# Nanobody edits against an SRPBCC family protein

The target was an SRPBCC family protein from a Gammaproteobacteria bacterium.

Target sequence: MKKTLFSSSSFVKYFTILPTVVVLSFYTPFAQKIERAFIEEELTRVETNPDQSIEISINAPLQFVFDFLSTRLNEYIADARSLEFNHTSSESSGELGKGSVRKLTMEDNDFLIQRFLQFDPPFSYAYLTDMEESTLQAPLNYSLARYEFSEPDEGKTLVRVSVVYEPSSRLLAFFVRRVFNSALRKDFQRAREIIESNYQQTTQ

Starting nanobody, numbered sequentially rather than by an antibody scheme: EVQLVESGGGLVQAGESLRLSCAASGSSVSRAWVGWYRQPPGKQREGVAAISSLGDTHYAESVKGRFAISKANAKNTVYLQMNSLRPEDTAVYYCKVYVNRNDYWGQGTQVTVSS

Predicted structure:
């Protein structure tokens, strides 16, 4: 069955102009200036009083785990099809870093846009998911996730994942907390299995 | 315009089953968060079950193990299967759909469980 977008030349010109304007508007005032105090408050909250937090032990070295989780999101999120990066605003000169944007596309073509707020390899990173920039439906205005990595024993990595979020629907807030917690645990159990398998193949 | 039509309510005996349906038009339930809520007589509306846009489910403790939420994407319909019904399950049941950052409610369907 065909998608709703057809190749009318007038329609294509209209969409080309709109995405450009929207990107410039979100890019400049949202990412860097208007949201600074809000972002700093949420970065503090995710470290000190998160809405969700899990710890996962993974039998693989620190750098391997860090690289996998930060760059291969589509491999452990269920029904994910692809992952793309835009490093244009990255502080790391065209590489993944603070300011990078990643786009996770699902099998049904819904997507999430995630903007990196911190990136300190191999120890930590944080990103913001603004649901206004994303098409995946969730009753959230945004979420902010922080990943912390340590290697308490050689070849074993401890990952703490902490999340803060703002529900956009008061009546669904109760369910959001529970569904999000269940999904988070399931996704990271899957991630551990894949990382451990991939690492074993790399050493052979 | 998103519209929701609930059906499947009625009068049943304790221990019996019912299946509620929430048929949607104007948007796809496959991409939506859907919740079932109920309002018992003289009480506030309470959450019963939810299914996310990715298919993850959650249930209120009072119904866990007895109720099941599901989607039939081909019919653009969400179901609430209610097994082992009890008199305290008596309520008006509401479907709520969250999609495109808006909430939409059905008008409700009455479920009455006699002892």

No experiments stand behind these structures or binding outcomes; all are predictions.

Mutant 1. H58I/V99L changed the binder's H58 in CDR2, which lay against target F175 and R178, and V99 in CDR3, which touched target Q137. Predicted binding improved over the starting design, and both edits were kept. I58 additionally reached target V179, while L99 stayed on Q137 and binder D103 lost its hydrogen bond to target S169. Broader hydrophobic contact at 58 may have helped, but neither edit was tested alone.

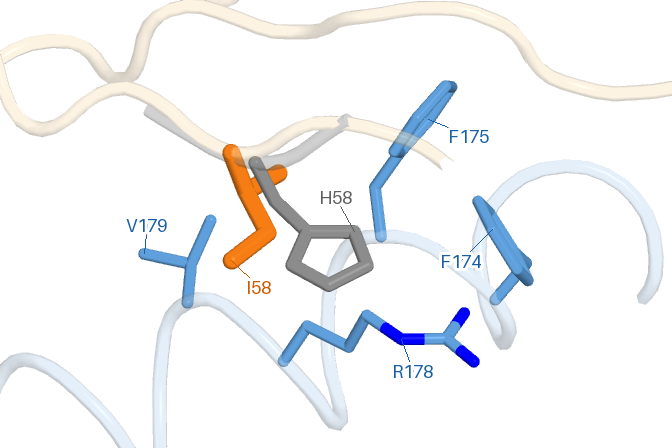
H58I beside target F174, F175, R178 and V179, with the old side chain gray, the new one orange and target residues blue. Dashes in these pictures mark polar contacts in a single prediction; a bond that most other predictions lack is treated as absent in the text.

Mutant 2. S52F put an aromatic ring in place of a CDR2 serine that only grazed target V179. As a result, predicted affinity fell sharply, and the edit was dropped. The complex could not be modelled reliably, possibly because there was too little room for the ring beside the target helix.

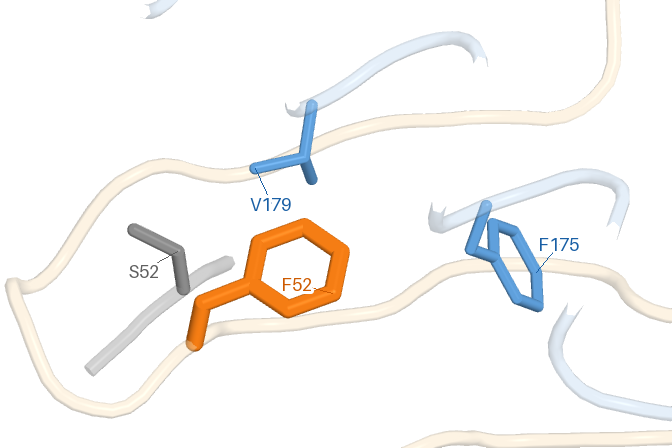
S52F with target F175 and V179.

Mutant 3. I58Q made a polar residue of the CDR2 isoleucine resting on target F175, R178 and V179. This variant was predicted to gain affinity and became the best design so far. Q58 kept those contacts and added a hydrogen bond to R178, while binder D56 also met V179. Glutamine probably suited this mixed surface because its methylene groups could pack while its amide engaged the arginine.

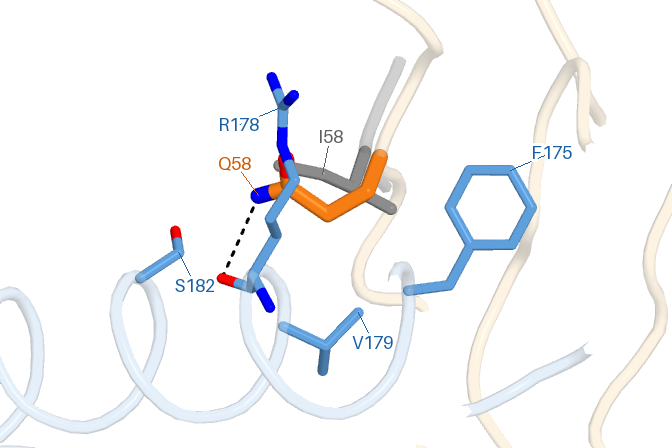
I58Q with target F175, R178, V179 and S182.

Mutant 4. Q58Y/Y59W/R101T replaced that glutamine, its neighbour Y59, which skimmed target F174, F175 and R178, and CDR3 residue R101, then hydrogen-bonded to target N141. Computed binding worsened greatly, and the edits were discarded. No dependable structure emerged, so crowding by larger rings in CDR2 could not be separated from loss of the arginine.

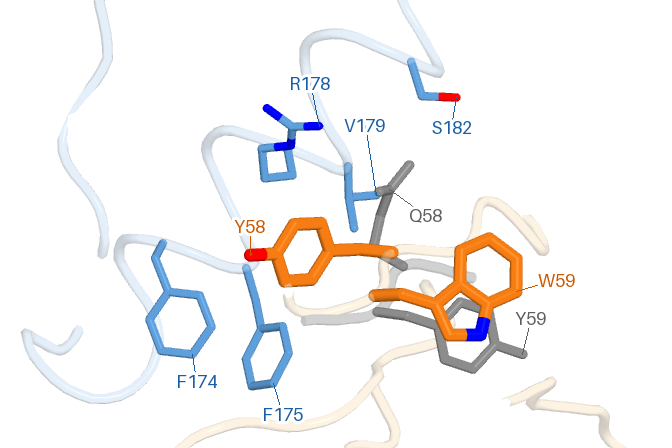
Q58Y/Y59W with target F174, F175, R178 and V179.

Mutant 5. Q58I/R101W exchanged the binder's hydrogen-bonding partners for target R178 and N141 for hydrophobic residues. With these edits, predicted affinity decreased steeply, and neither was kept. The binder could not be placed with confidence. Because the sequence differed from mutant 1 only by R101W, the bulky, uncharged tryptophan was the likely main cause.

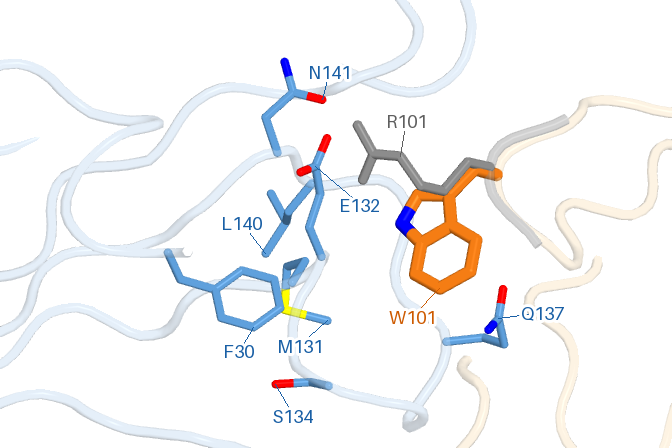
R101W with target M131, E132, Q137, L140 and N141.

Mutant 6. A50G/S52D altered CDR2 at A50, which touched target F175, and at S52, near target V179. The variant was predicted to lose much of its affinity and was set aside. Its binding geometry was uncertain. Removing the alanine's methyl group or bringing a charge up to a hydrophobic patch could each have been costly.

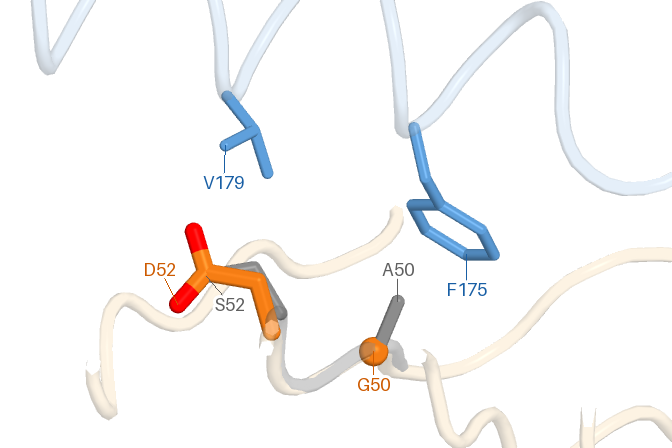
A50G/S52D laid onto the earlier design's pose, with target F175 and V179.

Mutant 7. K96T shortened a CDR3 lysine that hydrogen-bonded to target S169 and lay against L172. Modelled binding improved, and T96 was carried forward. The threonine contacted target L171 and L172, and binder Y98 and D103 settled against target S169, although R101 lost its bond to target N141. A small, uncharged residue probably sat more comfortably beside the leucines.

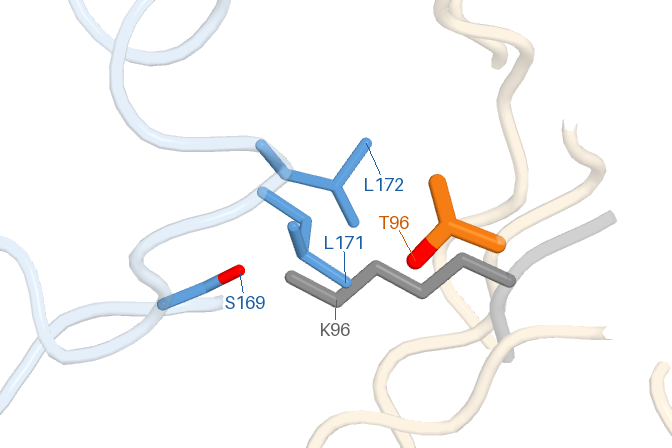
K96T with target S169, L171 and L172.

Mutant 8. W33F/D56R/D103E spanned all three CDRs. W33 had hydrogen-bonded to the backbone of target Q137 and touched A138, P139, L172, V176 and V179. Binder D56 had paired with target K186, and D103 had bonded to target S169 and touched L171. As a result of the edits, predicted affinity increased, making this the best design so far. F33 lay against target P139 and F175, R56 formed a salt bridge with target D79, and E103 kept the S169 bond while reaching target L172. Binder Y37 gained contact with target L172 and F175, and L54 with target D79. The smaller ring may have let its neighbours close in, but no single edit could be credited.

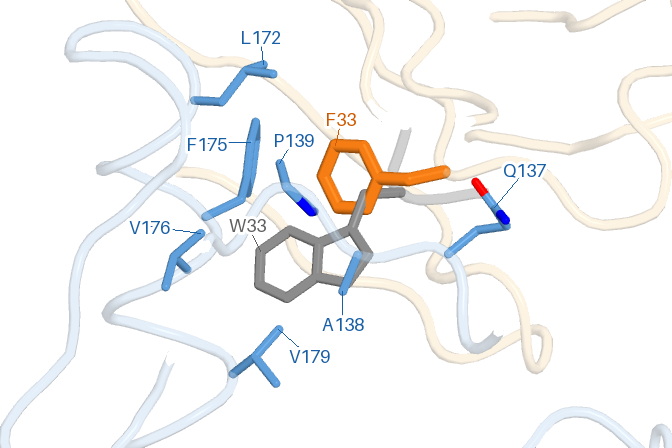
W33F with target Q137, A138, P139, L172, F175, V176 and V179.

Mutant 9. S53E/L54F changed CDR2 at S53, which hydrogen-bonded to the backbone of target Q137, and at L54, which sat among target D79, M106, D108 and L136. The variant was expected to lose affinity and was not kept. E53 lay along target residues 136 to 138 without the backbone bond, and F54 retained only M106 and L136. Binder R56 switched from target D79 to D187, and N100 lost a bond to target Q137. Poorer hydrogen bonding to that loop may have contributed.

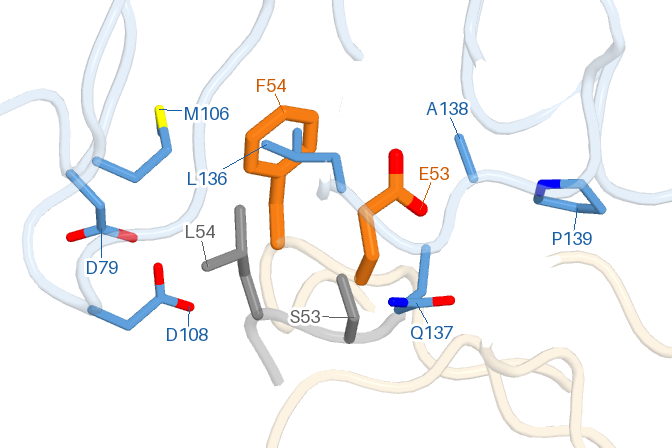
S53E/L54F with target D79, M106, D108, L136, Q137 and A138.

Mutant 10. S53M/Y98E removed the same serine together with the CDR3 tyrosine that covered target A138, P139, S168 and L172. Predicted binding became far worse, and both edits were dropped. There was no trustworthy model of the complex. A carboxylate would plausibly be unwelcome on this largely nonpolar patch, and methionine lacked the serine's hydroxyl.

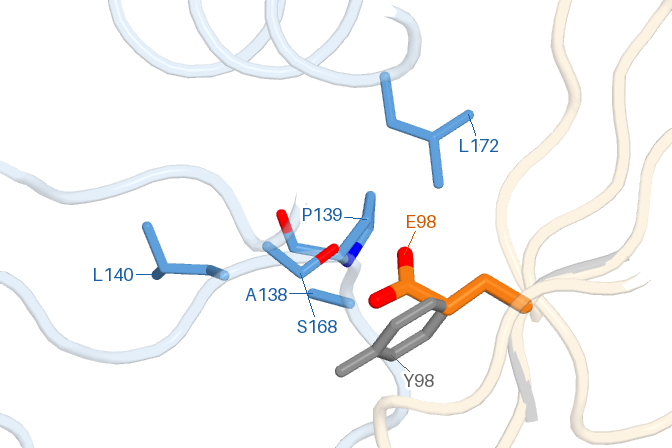
Y98E laid onto the earlier design's pose, with target A138, P139, S168 and L172.

Mutant 11. A50L enlarged the CDR2 alanine that faced target F175. Computed affinity dropped sharply as a result, so alanine stayed. L50 touched target F175 and V179, but binder F33 lost F175, and L54 lost target D79 and D108. The extra bulk seemed to win a local contact by disturbing the surrounding fit.

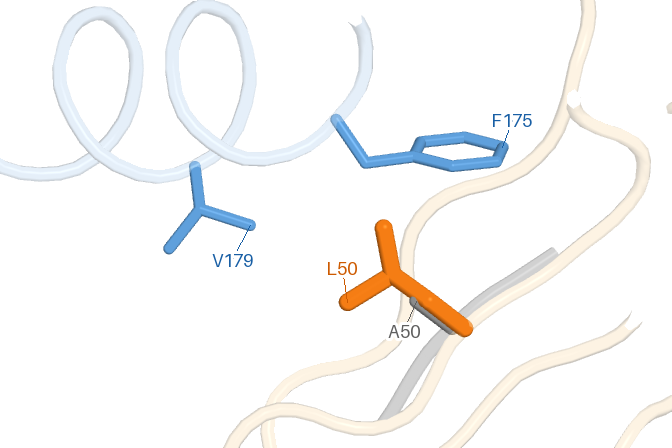
A50L with target F175 and V179.

Mutant 12. L99P placed proline in CDR3 where leucine leaned on target Q137. The variant was predicted to lose a great deal of affinity and was discarded. P99 scarcely reached Q137, and neighbouring N100 lost a hydrogen bond to it. Proline's constrained backbone probably reshaped this stretch, and new contacts elsewhere did not compensate.

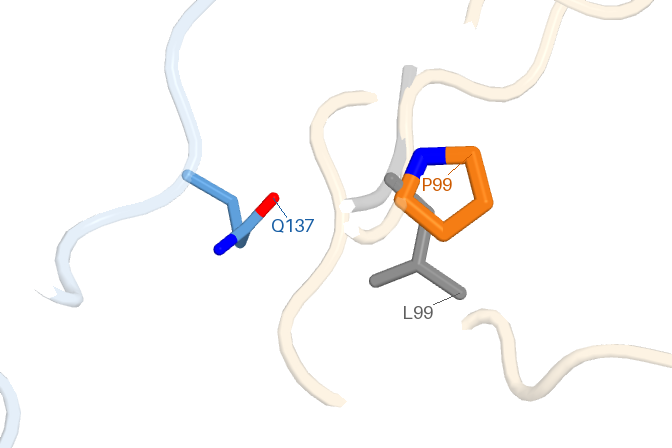
L99P with target Q137.

Mutant 13. A50R/L54F/L99M replaced the alanine on target F175, the leucine among target D79, M106, D108 and L136, and the leucine on target Q137. Modelled binding worsened greatly, and no edit was retained. R50 and M99 kept their predecessors' partners, whereas F54 traded target L136 for E107, and binder S53 left target Q137 to bond with D108. CDR2 had apparently shifted, perhaps through bulk at 50 or 54.

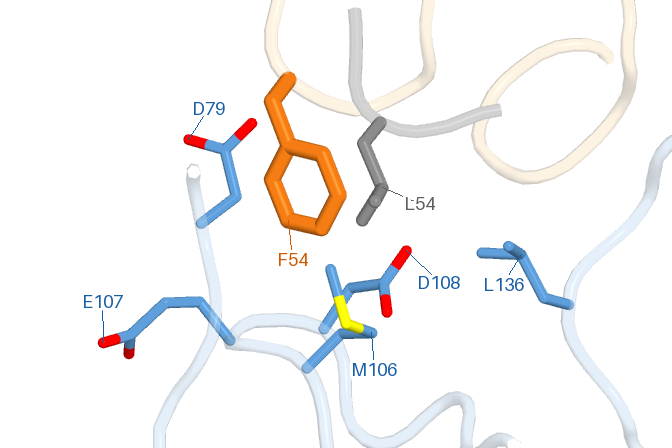
L54F with target D79, M106, E107, D108 and L136.

Mutant 14. Y98M put a flexible chain in place of the CDR3 ring lying over target A138, P139, S168 and L172. Predicted affinity decreased steeply in consequence, and tyrosine stayed. M98 touched target Q137, A138 and P139 but no longer S168 or L172. This suggested that the tyrosine mattered partly because it spanned both target segments.

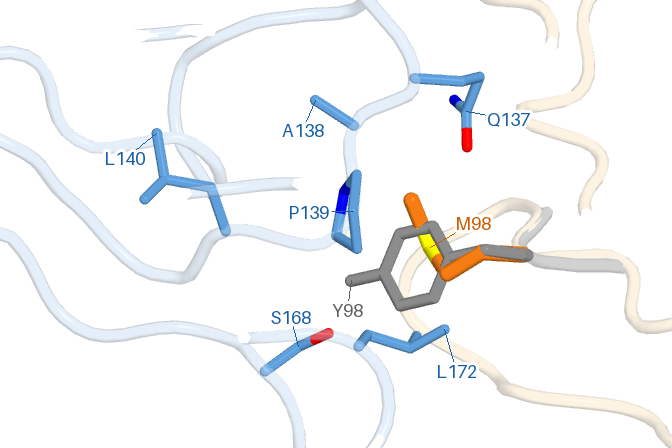
Y98M with target Q137, A138, P139, S168 and L172.

Mutant 15. L54T/Y59L/L99M changed the CDR2 leucine on target D79, M106, D108 and L136, the tyrosine just brushing target R178, and the CDR3 leucine on target Q137. The variant lost affinity in the prediction and was set aside. T54 made only glancing contact, while L59 and M99 behaved much like the residues they replaced. Lost packing at 54 was the likeliest cause, though it was not isolated.

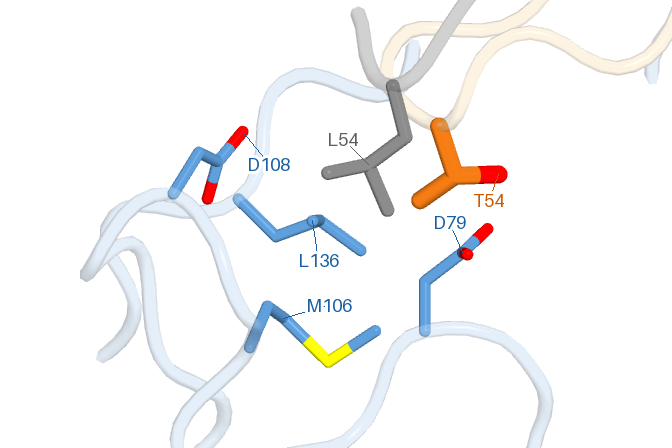
L54T with target D79, M106, D108 and L136.

Mutant 16. F33L removed the CDR1 ring that touched target P139 and F175. Computed binding became much weaker, and phenylalanine was retained. L33 reached only P139, binder S53 swapped its bond to target Q137 for one to D108, and L54 lost target L136. An aromatic residue here, whether tryptophan or phenylalanine, seemed to link the target's loop and helix in a way leucine could not.

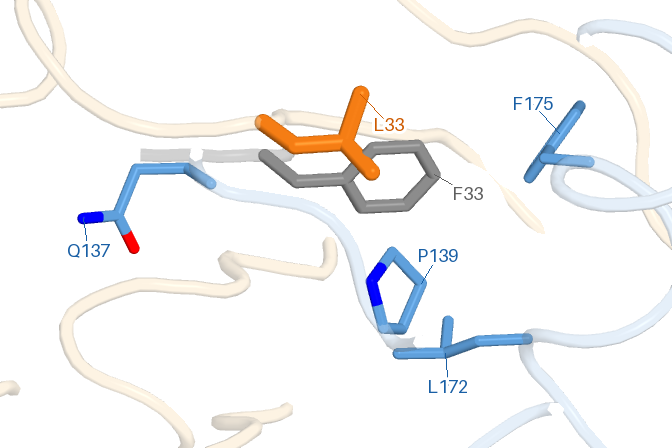
F33L with target Q137, P139, L172 and F175.

Mutant 17. S53V/Y98F took the hydroxyls from the serine bonded to target Q137 and the tyrosine on target A138, P139, S168 and L172. As a result, predicted affinity fell by a large margin, and neither edit was kept. V53 touched target L136 and Q137 without the backbone bond, binder L54 lost target D79 and D108, and R56 lost its salt bridge. F98 kept the tyrosine's contacts and added Q137. The contacts pointed toward disruption of CDR2, but a cost from Y98F could not be excluded.

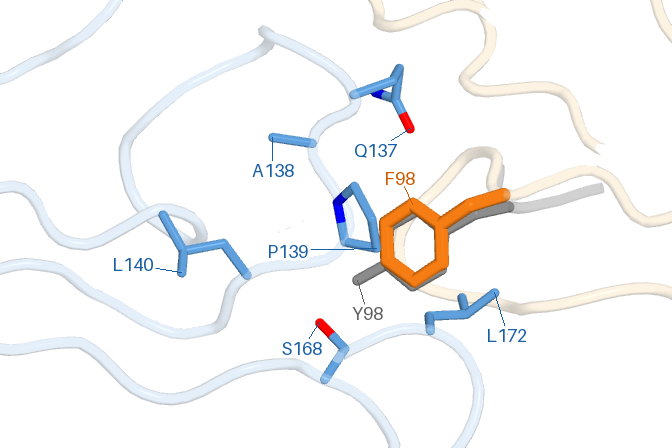
Y98F with target Q137, A138, P139, S168 and L172.

Mutant 18. Q58I/T96K/Y98F changed the glutamine on target F175 and R178, the threonine by then only grazing target L172, and the same CDR3 tyrosine. The variant was predicted to bind far more weakly and was dropped. I58 added target V179, K96 lay against L172, and F98 again added Q137. However, binder S53 lost its backbone bond to Q137, and framework Y37 and R45 lost target L172 and L171, respectively. Undoing two earlier gains probably accounted for some of the decline, leaving the share of Y98F unresolved.

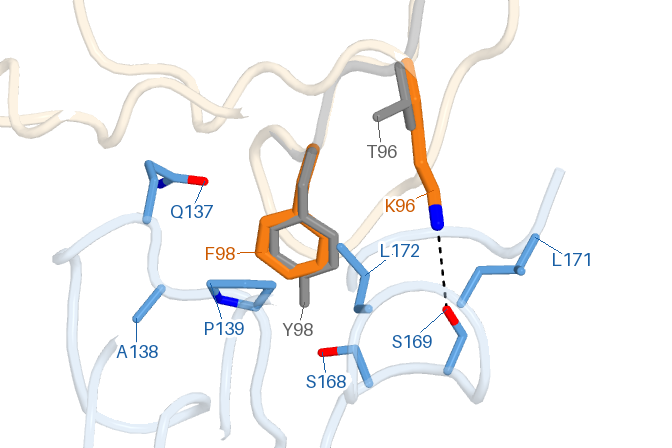
T96K/Y98F with target Q137, A138, P139, S168, S169, L171 and L172.

The best design overall was mutant 8, which carried W33F/D56R/H58Q/K96T/V99L/D103E relative to the start. It was predicted to bind far better than the starting nanobody, and its interface was modelled with confidence.

Final sequence: EVQLVESGGGLVQAGESLRLSCAASGSSVSRAFVGWYRQPPGKQREGVAAISSLGRTQYAESVKGRFAISKANAKNTVYLQMNSLRPEDTAVYYCTVYLNRNEYWGQGTQVTVSS

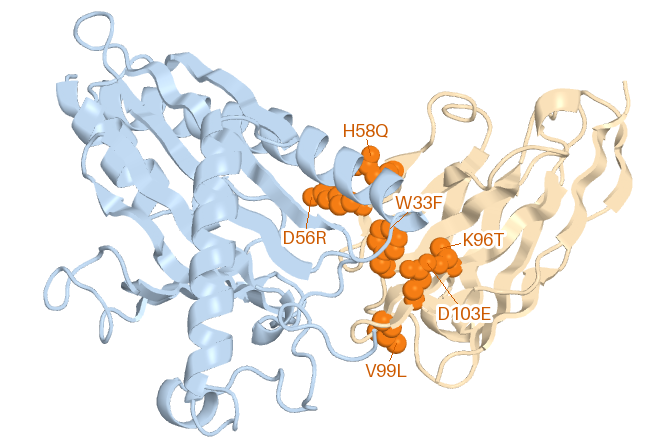
The whole final complex, with the target pale blue, the binder pale orange and side chains that differ from the start as orange spheres.

The predictions favored a binder that held both the target's L136 to P139 loop and its hydrophobic helix face around L171, L172 and F175. Aromatic residues at binder positions 33 and 98 bridged these surfaces, while framework Y37, R45 and W105 covered target L171. Along the helix, the preferred binder residues were a small alanine at 50, a short uncharged threonine at 96, and a glutamine at 58 next to target R178. On the loop, binder S53 and N100 hydrogen-bonded to target Q137, with leucines at 54 and 99 packing nearby. The favored design also set binder R31, R56 and R101 against target D110, D79 and E132, and E103 against S169, although the separate worth of these pairings was not established.

The predictions disfavored bulk at binder positions 50 and 52, loss of the ring at 33 or 98, proline at 99 and tryptophan at 101. Every mutant that replaced S53 or L54 also fared worse, though always alongside other edits. Added contacts were a poor guide on their own, since several mutants gained them while loosening the hold on target Q137 or F175 and lost predicted affinity.